# Mutating a helical minibinder against a WapI family immunity protein

The target was a WapI family immunity protein from Bacteroidota, possibly a single domain of it, and the binder was a 63-residue minibinder.

Target sequence: MILKGDIGKLEIRVLKRSNSETDDYWDGNWLESEIRIDVPGFNTLYGTNLRVDDLQTFYKKLTGLQSGNINEAEFITMEEGLHLHCELVANGLIECKGKANNNTGNSLDFRLQTDLSSLHIFVNELKTILKSYPLVGSLE

Starting binder: MSERDRRLSRRLFYQLAHKAKQKREAGELTEDVKAYLISEGEKVAKEYGDEELLNFFIRWVNR

Backbone model:
């Protein structure tokens, strides 16, 4: 899924479940993933582990941001591989601030400004990922 | 609860669940061990206010 900004982009690629052999909530919801960030002066591509439940929470927050029910949406990963904060700063404009951590002692702080139409595309791509990787091990 | 607190709470409960799974695989997940892990989870919930995740953890460990 790609968040396009005015002068850069963030791509989150979900590759597969890390532990496809289990339906346990704690181990079965890990996703092998890649992060690509292209901003002026800096480009990075690194592997990270994401969780289905963190992506679900982010989807809910982004939907609230699109509807105007909330003014910000934050994505924080359990292993800190990516932190993203998106805030409505003007009608139709969204400021995104992020921190990328590649687990080697190196990190990148970055900024993107995007709009509601680009966010809508990103949210729809996130929805497709969540359909492909449903939460497992919920005790309903 | 802030998103940072939610993250820290989830990380701590993940560690407790990992301990419970190790004990279960070894045949050592006794009622005393479950009670200990639940009491540790209660301390996490008191610190971060994450009662929903605590309740899930209690149901999960007793499954």
């Amino acid at each position: 899924m790609i968040l396009k900004g005015d002068i850069g982009k963030l791509e989150i690629r979900v590759l597969k479940r890390s532990n496809s052999e289990t339906d346990d909530y704690w181990d079965g919801n890990w996703l092998e993933s890649e992060i690509r960030i292209d901003v002026p002066g800096f480009n990075t591509l690194y592997g990270t582990n994401l969780r289905v439940d963190d992506l679900q929470t982010f989807y809910k927050k982004l939907t609230g941001l699109q509807s105007g029910n909330i003014n910000e949406a934050e994505f924080i990963t359990m292993e800190e591989g990516l932190h993203l904060h998106c805030e409505l700063v003007a009608n139709g404009l969204i400021e995104c601030k992020g921190k990328a951590n590649n687990n080697t002692g190196n990190s990148l702080d970055f900024r993107l400004q995007t709009d509601l139409s680009s966010l809508h595309i990103f949210v729809n791509e996130l929805k497709t990922i969540l359909k492909s990787y449903p939460l497992v091990g919920s005790l309903e | 609860m802030s998103e940072r607190d939610r993250r820290l709470s989830r990380r701590l409960f993940y560690q407790l669940a990992h301990k419970a799974k190790q004990k279960r695989e070894a045949g050592e997940l006794t009622e005393d061990v479950k009670a200990y892990l639940i009491s540790e989870g209660e301390k996490v919930a008191k610190e971060y206010g994450d009662e929903e995740l605590l309740n899930f953890f209690i149901r999960w460990v007793n499954r």

The target's site combined an exposed loop around W26, a nonpolar patch at I76 and M78, and acidic residues including D24, D27, D53, D54 and E80. The binder lay across it with helices 1 and 3. All structures and binding effects described here were computed, and none was tested experimentally. Each candidate was compared with the parent sequence, meaning the best design up to that point.

## 1. F56W

F56W, in helix 3, was predicted to diminish binding. The phenylalanine had rested against target Y25, W26, S138 and L139, whereas the tryptophan candidate could not be placed reliably on the target. The larger ring may have been too bulky for the space between these loops.

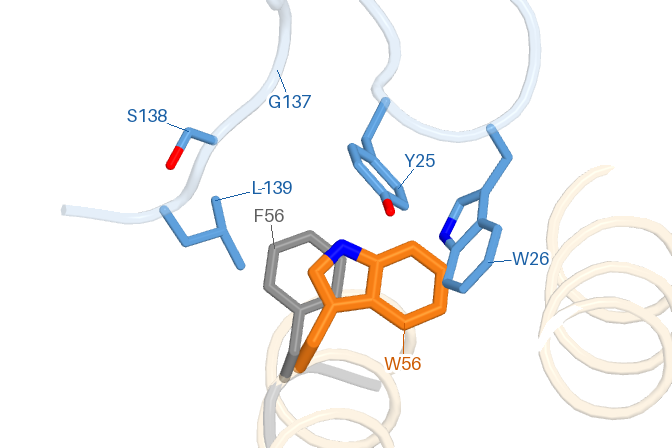
F56W overlaid on the earlier pose near target Y25, W26 and L139, with the old side chain gray, the new one orange and target residues blue. In every panel, a dashed line is a polar contact in that particular model; the discussion ignores those that don't recur across predictions.

## 2. L53E+F56S

With L53E+F56S in helix 3, predicted affinity decreased. Both original side chains had touched target W26, and the candidate had no dependable binding pose. Burying a glutamate against an aromatic ring can be costly, but this paired change could not show which mutation was responsible.

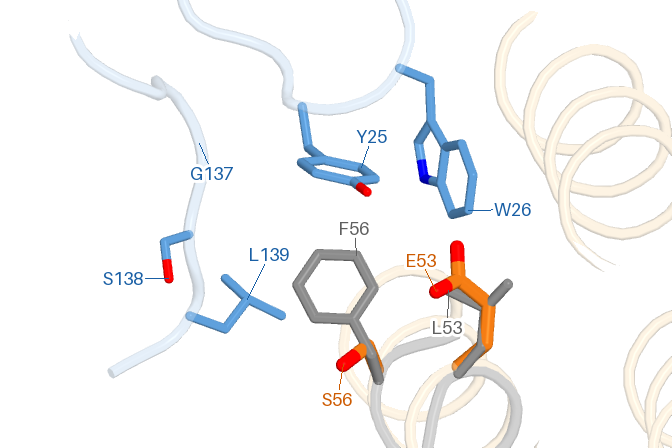
L53E+F56S overlaid on the earlier pose near target Y25, W26 and L139.

## 3. R10Y

R10Y, in helix 1, was predicted to bind much more weakly. The arginine had formed salt bridges with target D53 and D54, and with tyrosine the binder's placement became uncertain. A neutral ring cannot balance neighboring carboxylates, which probably explained the loss.

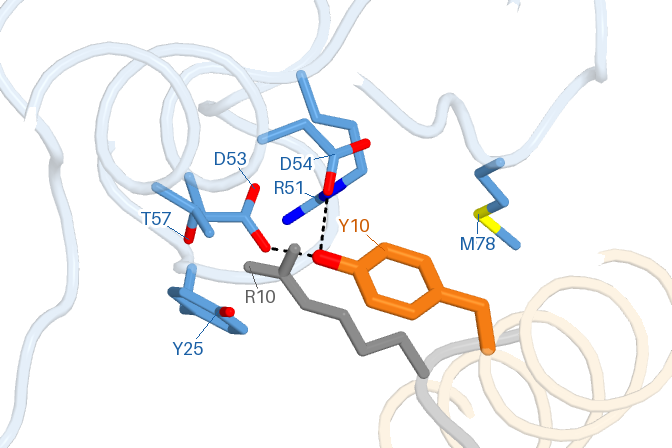
R10Y near target R51, D53 and D54.

## 4. R7L+H18K

R7L+H18K, both in helix 1, was predicted to boost binding and became the parent sequence. Binder R7 had packed on target I76 and E80, paired with the charge of E80, and hydrogen-bonded to the backbone of T77 and M78. Leucine gave up the polar contacts and lay against target I76 and M78, while binder R11 gained packing on E80.

Position 18 made no lasting contact with either side chain. Leucine plausibly suited the nonpolar patch, although the separate contributions of the mutations remained unknown.

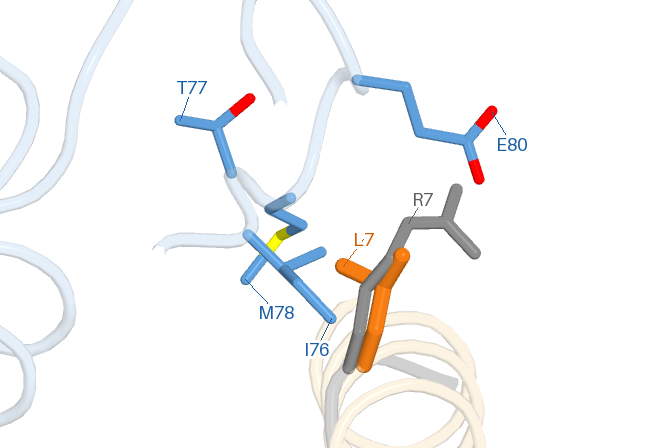
R7L beside target I76, M78 and E80.

## 5. R4K+R11N

The helix 1 pair R4K+R11N was computed to be unfavorable. In the parent sequence, each arginine formed a salt bridge with target E80, and R11 also hydrogen-bonded to the backbone of M78. The new lysine only grazed target I76, and the asparagine retained just the packing on M78. Leaving E80 without these partners may have mattered, but neither mutation could be blamed individually.

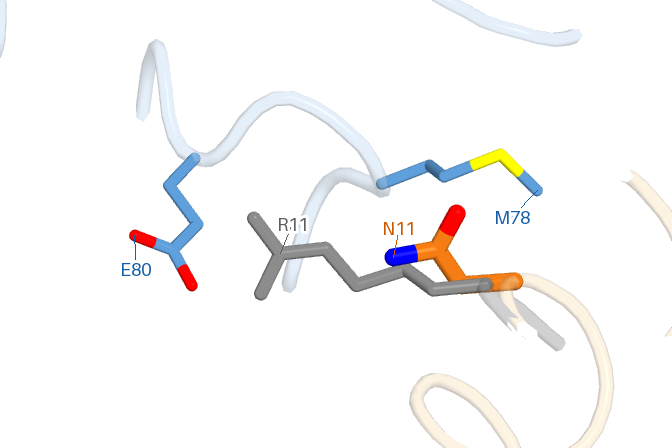
R11N beside target M78 and E80.

## 6. Y14F

Predicted affinity increased with Y14F in helix 1, and the mutation was carried forward. Removing the hydroxyl eliminated a hydrogen bond to target W30, yet the ring still packed on W26, W30 and M78 and now also met R51. This largely nonpolar pocket appeared to prefer a plain ring. A buried hydroxyl must shed its water, and a hydrogen bond does not always repay that cost.

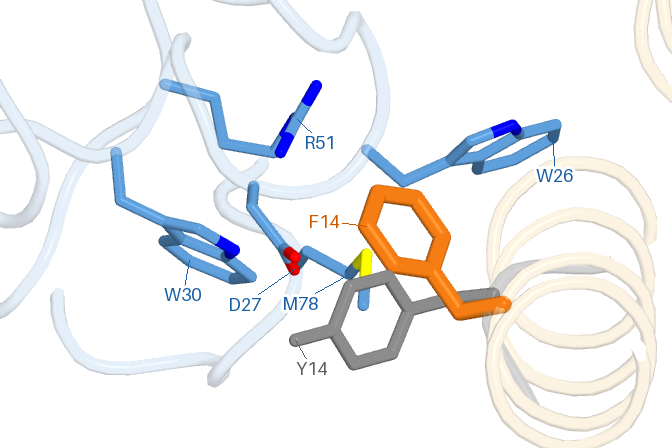
Y14F among target W26, W30, R51 and M78.

## 7. R6E

R6E, in helix 1, ranked worse in the predictions. The arginine had only brushed target T57, and the glutamate made no persistent contact. So small a difference explained little, though reversing a positive charge near an acidic surface could have weakened longer-range attraction.

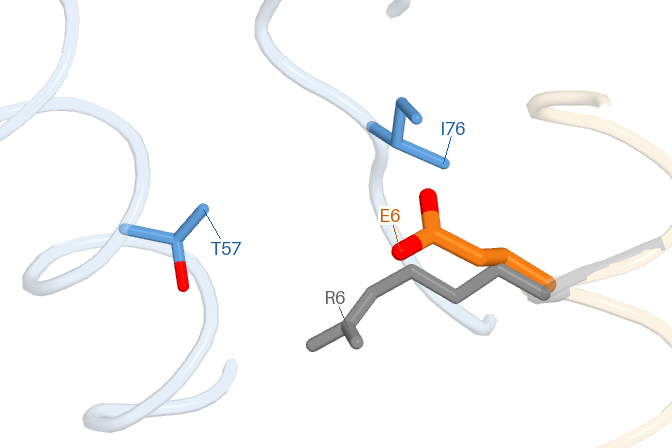
R6E near target T57 and I76.

## 8. E52F

The candidate carrying E52F in helix 3 was predicted to bind more weakly. Neither side chain engaged the target consistently, so the added ring found nothing to pack against. Far away, binder E3 lost contact with target E74, but the contacts offered no clear cause.

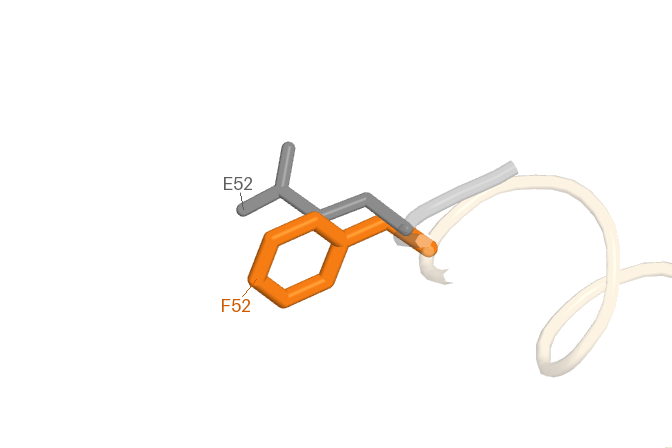
E52F, with no target residue close enough to be drawn.

## 9. R10M

R10M caused a large decrease in predicted affinity. The helix 1 arginine had paired with target D53 and D54 despite lying close to the like charge of target R51. With methionine, no convincing pose emerged. A long, flexible side chain without a charge was apparently insufficient.

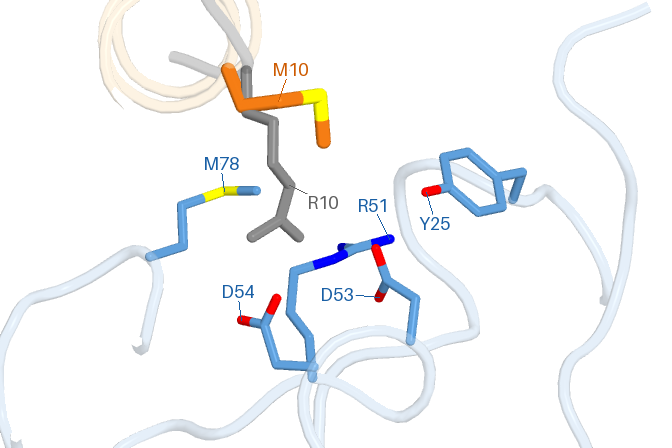
R10M near target R51, D53 and D54.

## 10. R10N

R10N was computed to be strongly unfavorable. The short, neutral amide could not reproduce the salt bridges to target D53 and D54, and the binder's position was again unresolved. Aromatic, aliphatic and polar replacements had all fared poorly, suggesting that this site needed arginine's charge together with its reach.

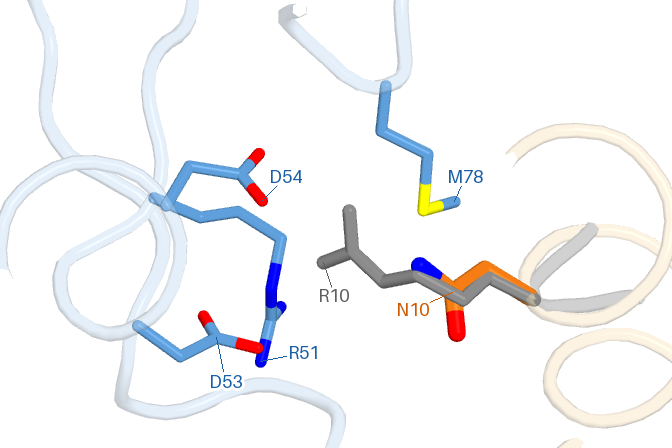
R10N overlaid on the earlier pose near target R51, D53 and D54.

## 11. A17W

A17W, in helix 1, was predicted to diminish binding sharply. Alanine had sat against target W26, and tryptophan extended the contact to D27 and W30. Elsewhere, however, binder K21 lost its salt bridge to target D24, and binder L7 left target M78. The bulky ring probably wedged the helix out of position, so a broader local contact came at the expense of the overall fit.

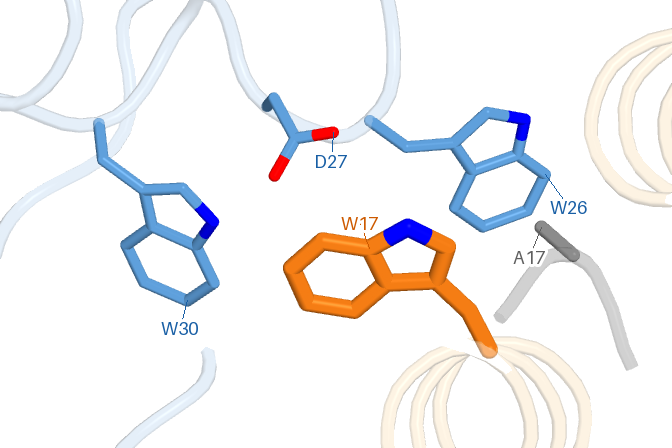
A17W against target W26, D27 and W30.

## 12. R11Y

R11Y, in helix 1, left predicted affinity essentially unchanged and was not retained. The salt bridge to target E80 and the hydrogen bond to the M78 backbone disappeared, leaving tyrosine in faint contact with M78. Binder R10 gained packing on that methionine, while binder E3 lost its salt bridge to target K61. Unlike those of R10, the polar contacts of R11 seemed dispensable.

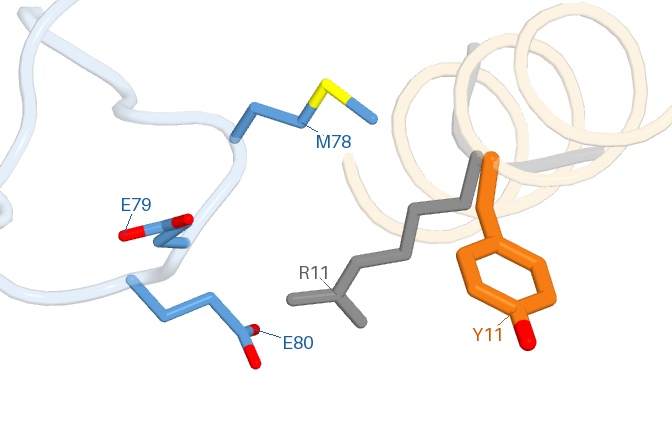
R11Y near target M78, E79 and E80.

## 13. R59F

Predicted affinity decreased with R59F in helix 3. Arginine had donated a hydrogen bond to the backbone of target L139, whereas phenylalanine simply packed on that residue. At the target's exposed chain end, a flexible hydrogen-bond donor may have been more useful than a nonpolar ring.

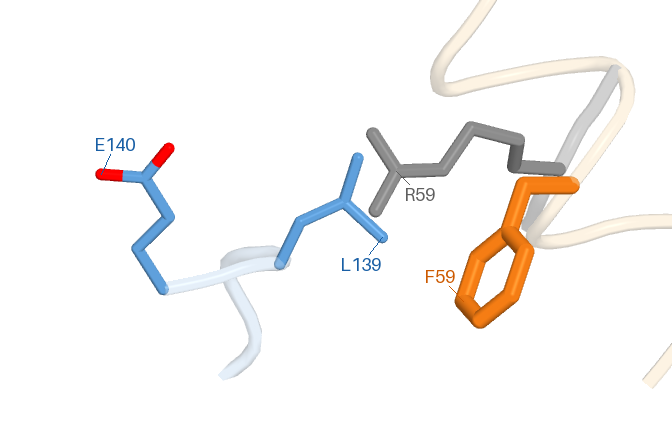
R59F beside target L139 and E140.

## 14. F56S

F56S on its own was predicted to bind more tightly and joined the parent sequence. Phenylalanine had packed on target Y25, W26 and L139. Serine still touched W26 and L139 and added hydrogen bonds to W26 and the L139 backbone, while binder F14 gained contact with target Y25.

A small hydroxyl seemed able to reach polar groups that a ring could only cover. This cast suspicion on L53E in candidate 2, although the parent sequence had also changed since then.

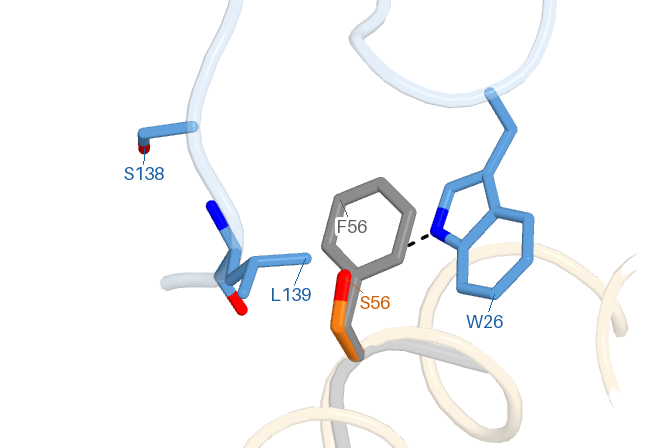
F56S near target W26, S138 and L139, with the old binder overlaid on the new pose.

## 15. W60Y

W60Y, in helix 3, was computed to be favorable and was kept. Tyrosine preserved the packing on target W26 and D27 and the hydrogen bond to D27, but lost the one to D24. Nearby, binder K21 exchanged its salt bridge with target D27 for packing, and binder F14 left target W30. The contacts did not account for the gain, though the smaller ring may have fitted the loop more comfortably.

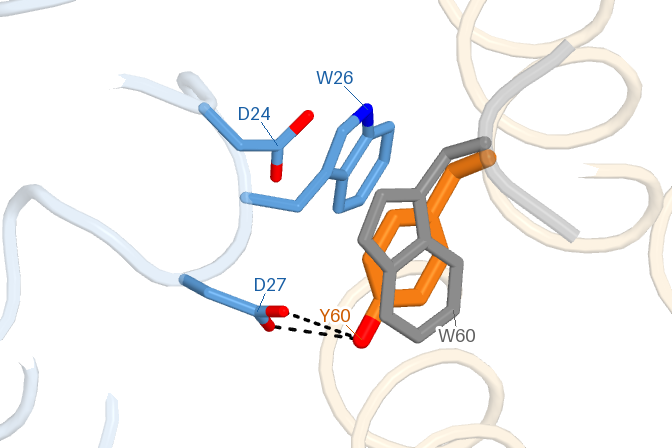
W60Y beside target D24, W26 and D27.

## 16. S56D

S56D was predicted to diminish binding. Aspartate still touched target L139 but lost serine's contact with W26 and its hydrogen bonds, and binder R59 also released the L139 backbone. Unlike a hydroxyl, a carboxylate cannot donate a hydrogen bond, and its charge may have been unwelcome near target E140.

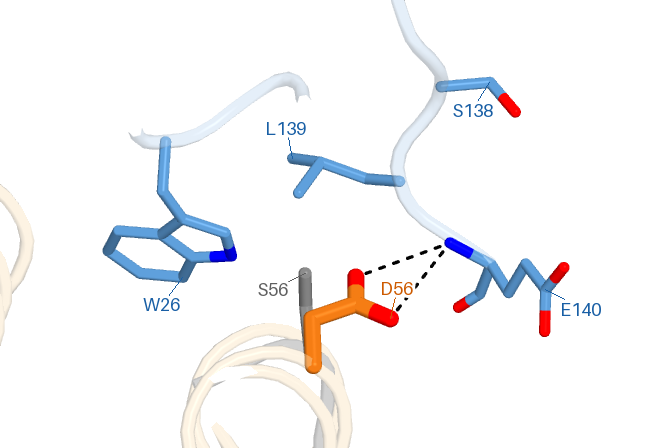
S56D near target W26, L139 and E140.

## The resulting design

The best design was candidate 15, carrying R7L+Y14F+H18K+F56S+W60Y. It had a confidently modeled interface and ranked far better than the starting binder in the predictions.

Final binder: MSERDRLLSRRLFFQLAKKAKQKREAGELTEDVKAYLISEGEKVAKEYGDEELLNSFIRYVNR

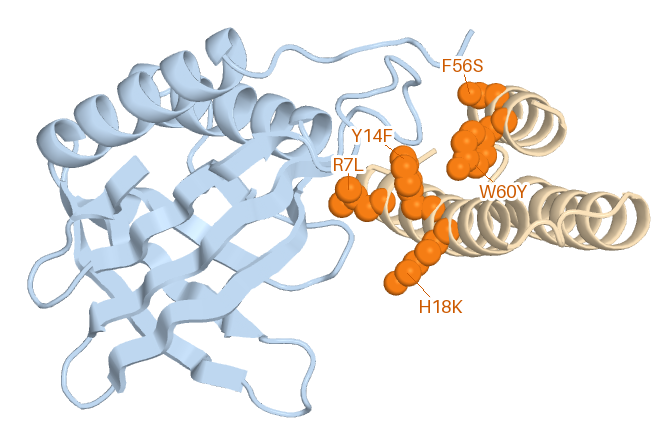
The final complex, with the target pale blue, the binder pale orange and the mutated side chains shown as orange spheres.

## What the predictions favored

The predictions most clearly favored arginine at binder position 10, facing target D53 and D54. They also favored a close-fitting cover for target W26, supplied by binder F13, F14, A17, L53, S56, F57 and Y60. Within that cover, position 14 did better with phenylalanine than tyrosine, 17 with small alanine, 56 with a small neutral hydroxyl, and 60 with tyrosine reaching target D27.

Around this core, the preferred binder had a hydrogen-bond donor at 59 for the target's terminal backbone and leucine at 7 against target I76, although leucine was introduced only alongside H18K. Binder position 11 tolerated tyrosine. The changes to avoid were removing the charge at 10, adding tryptophan's bulk at 17 or 56, placing acidic side chains at 6 or 56, and putting phenylalanine at 52 or 59.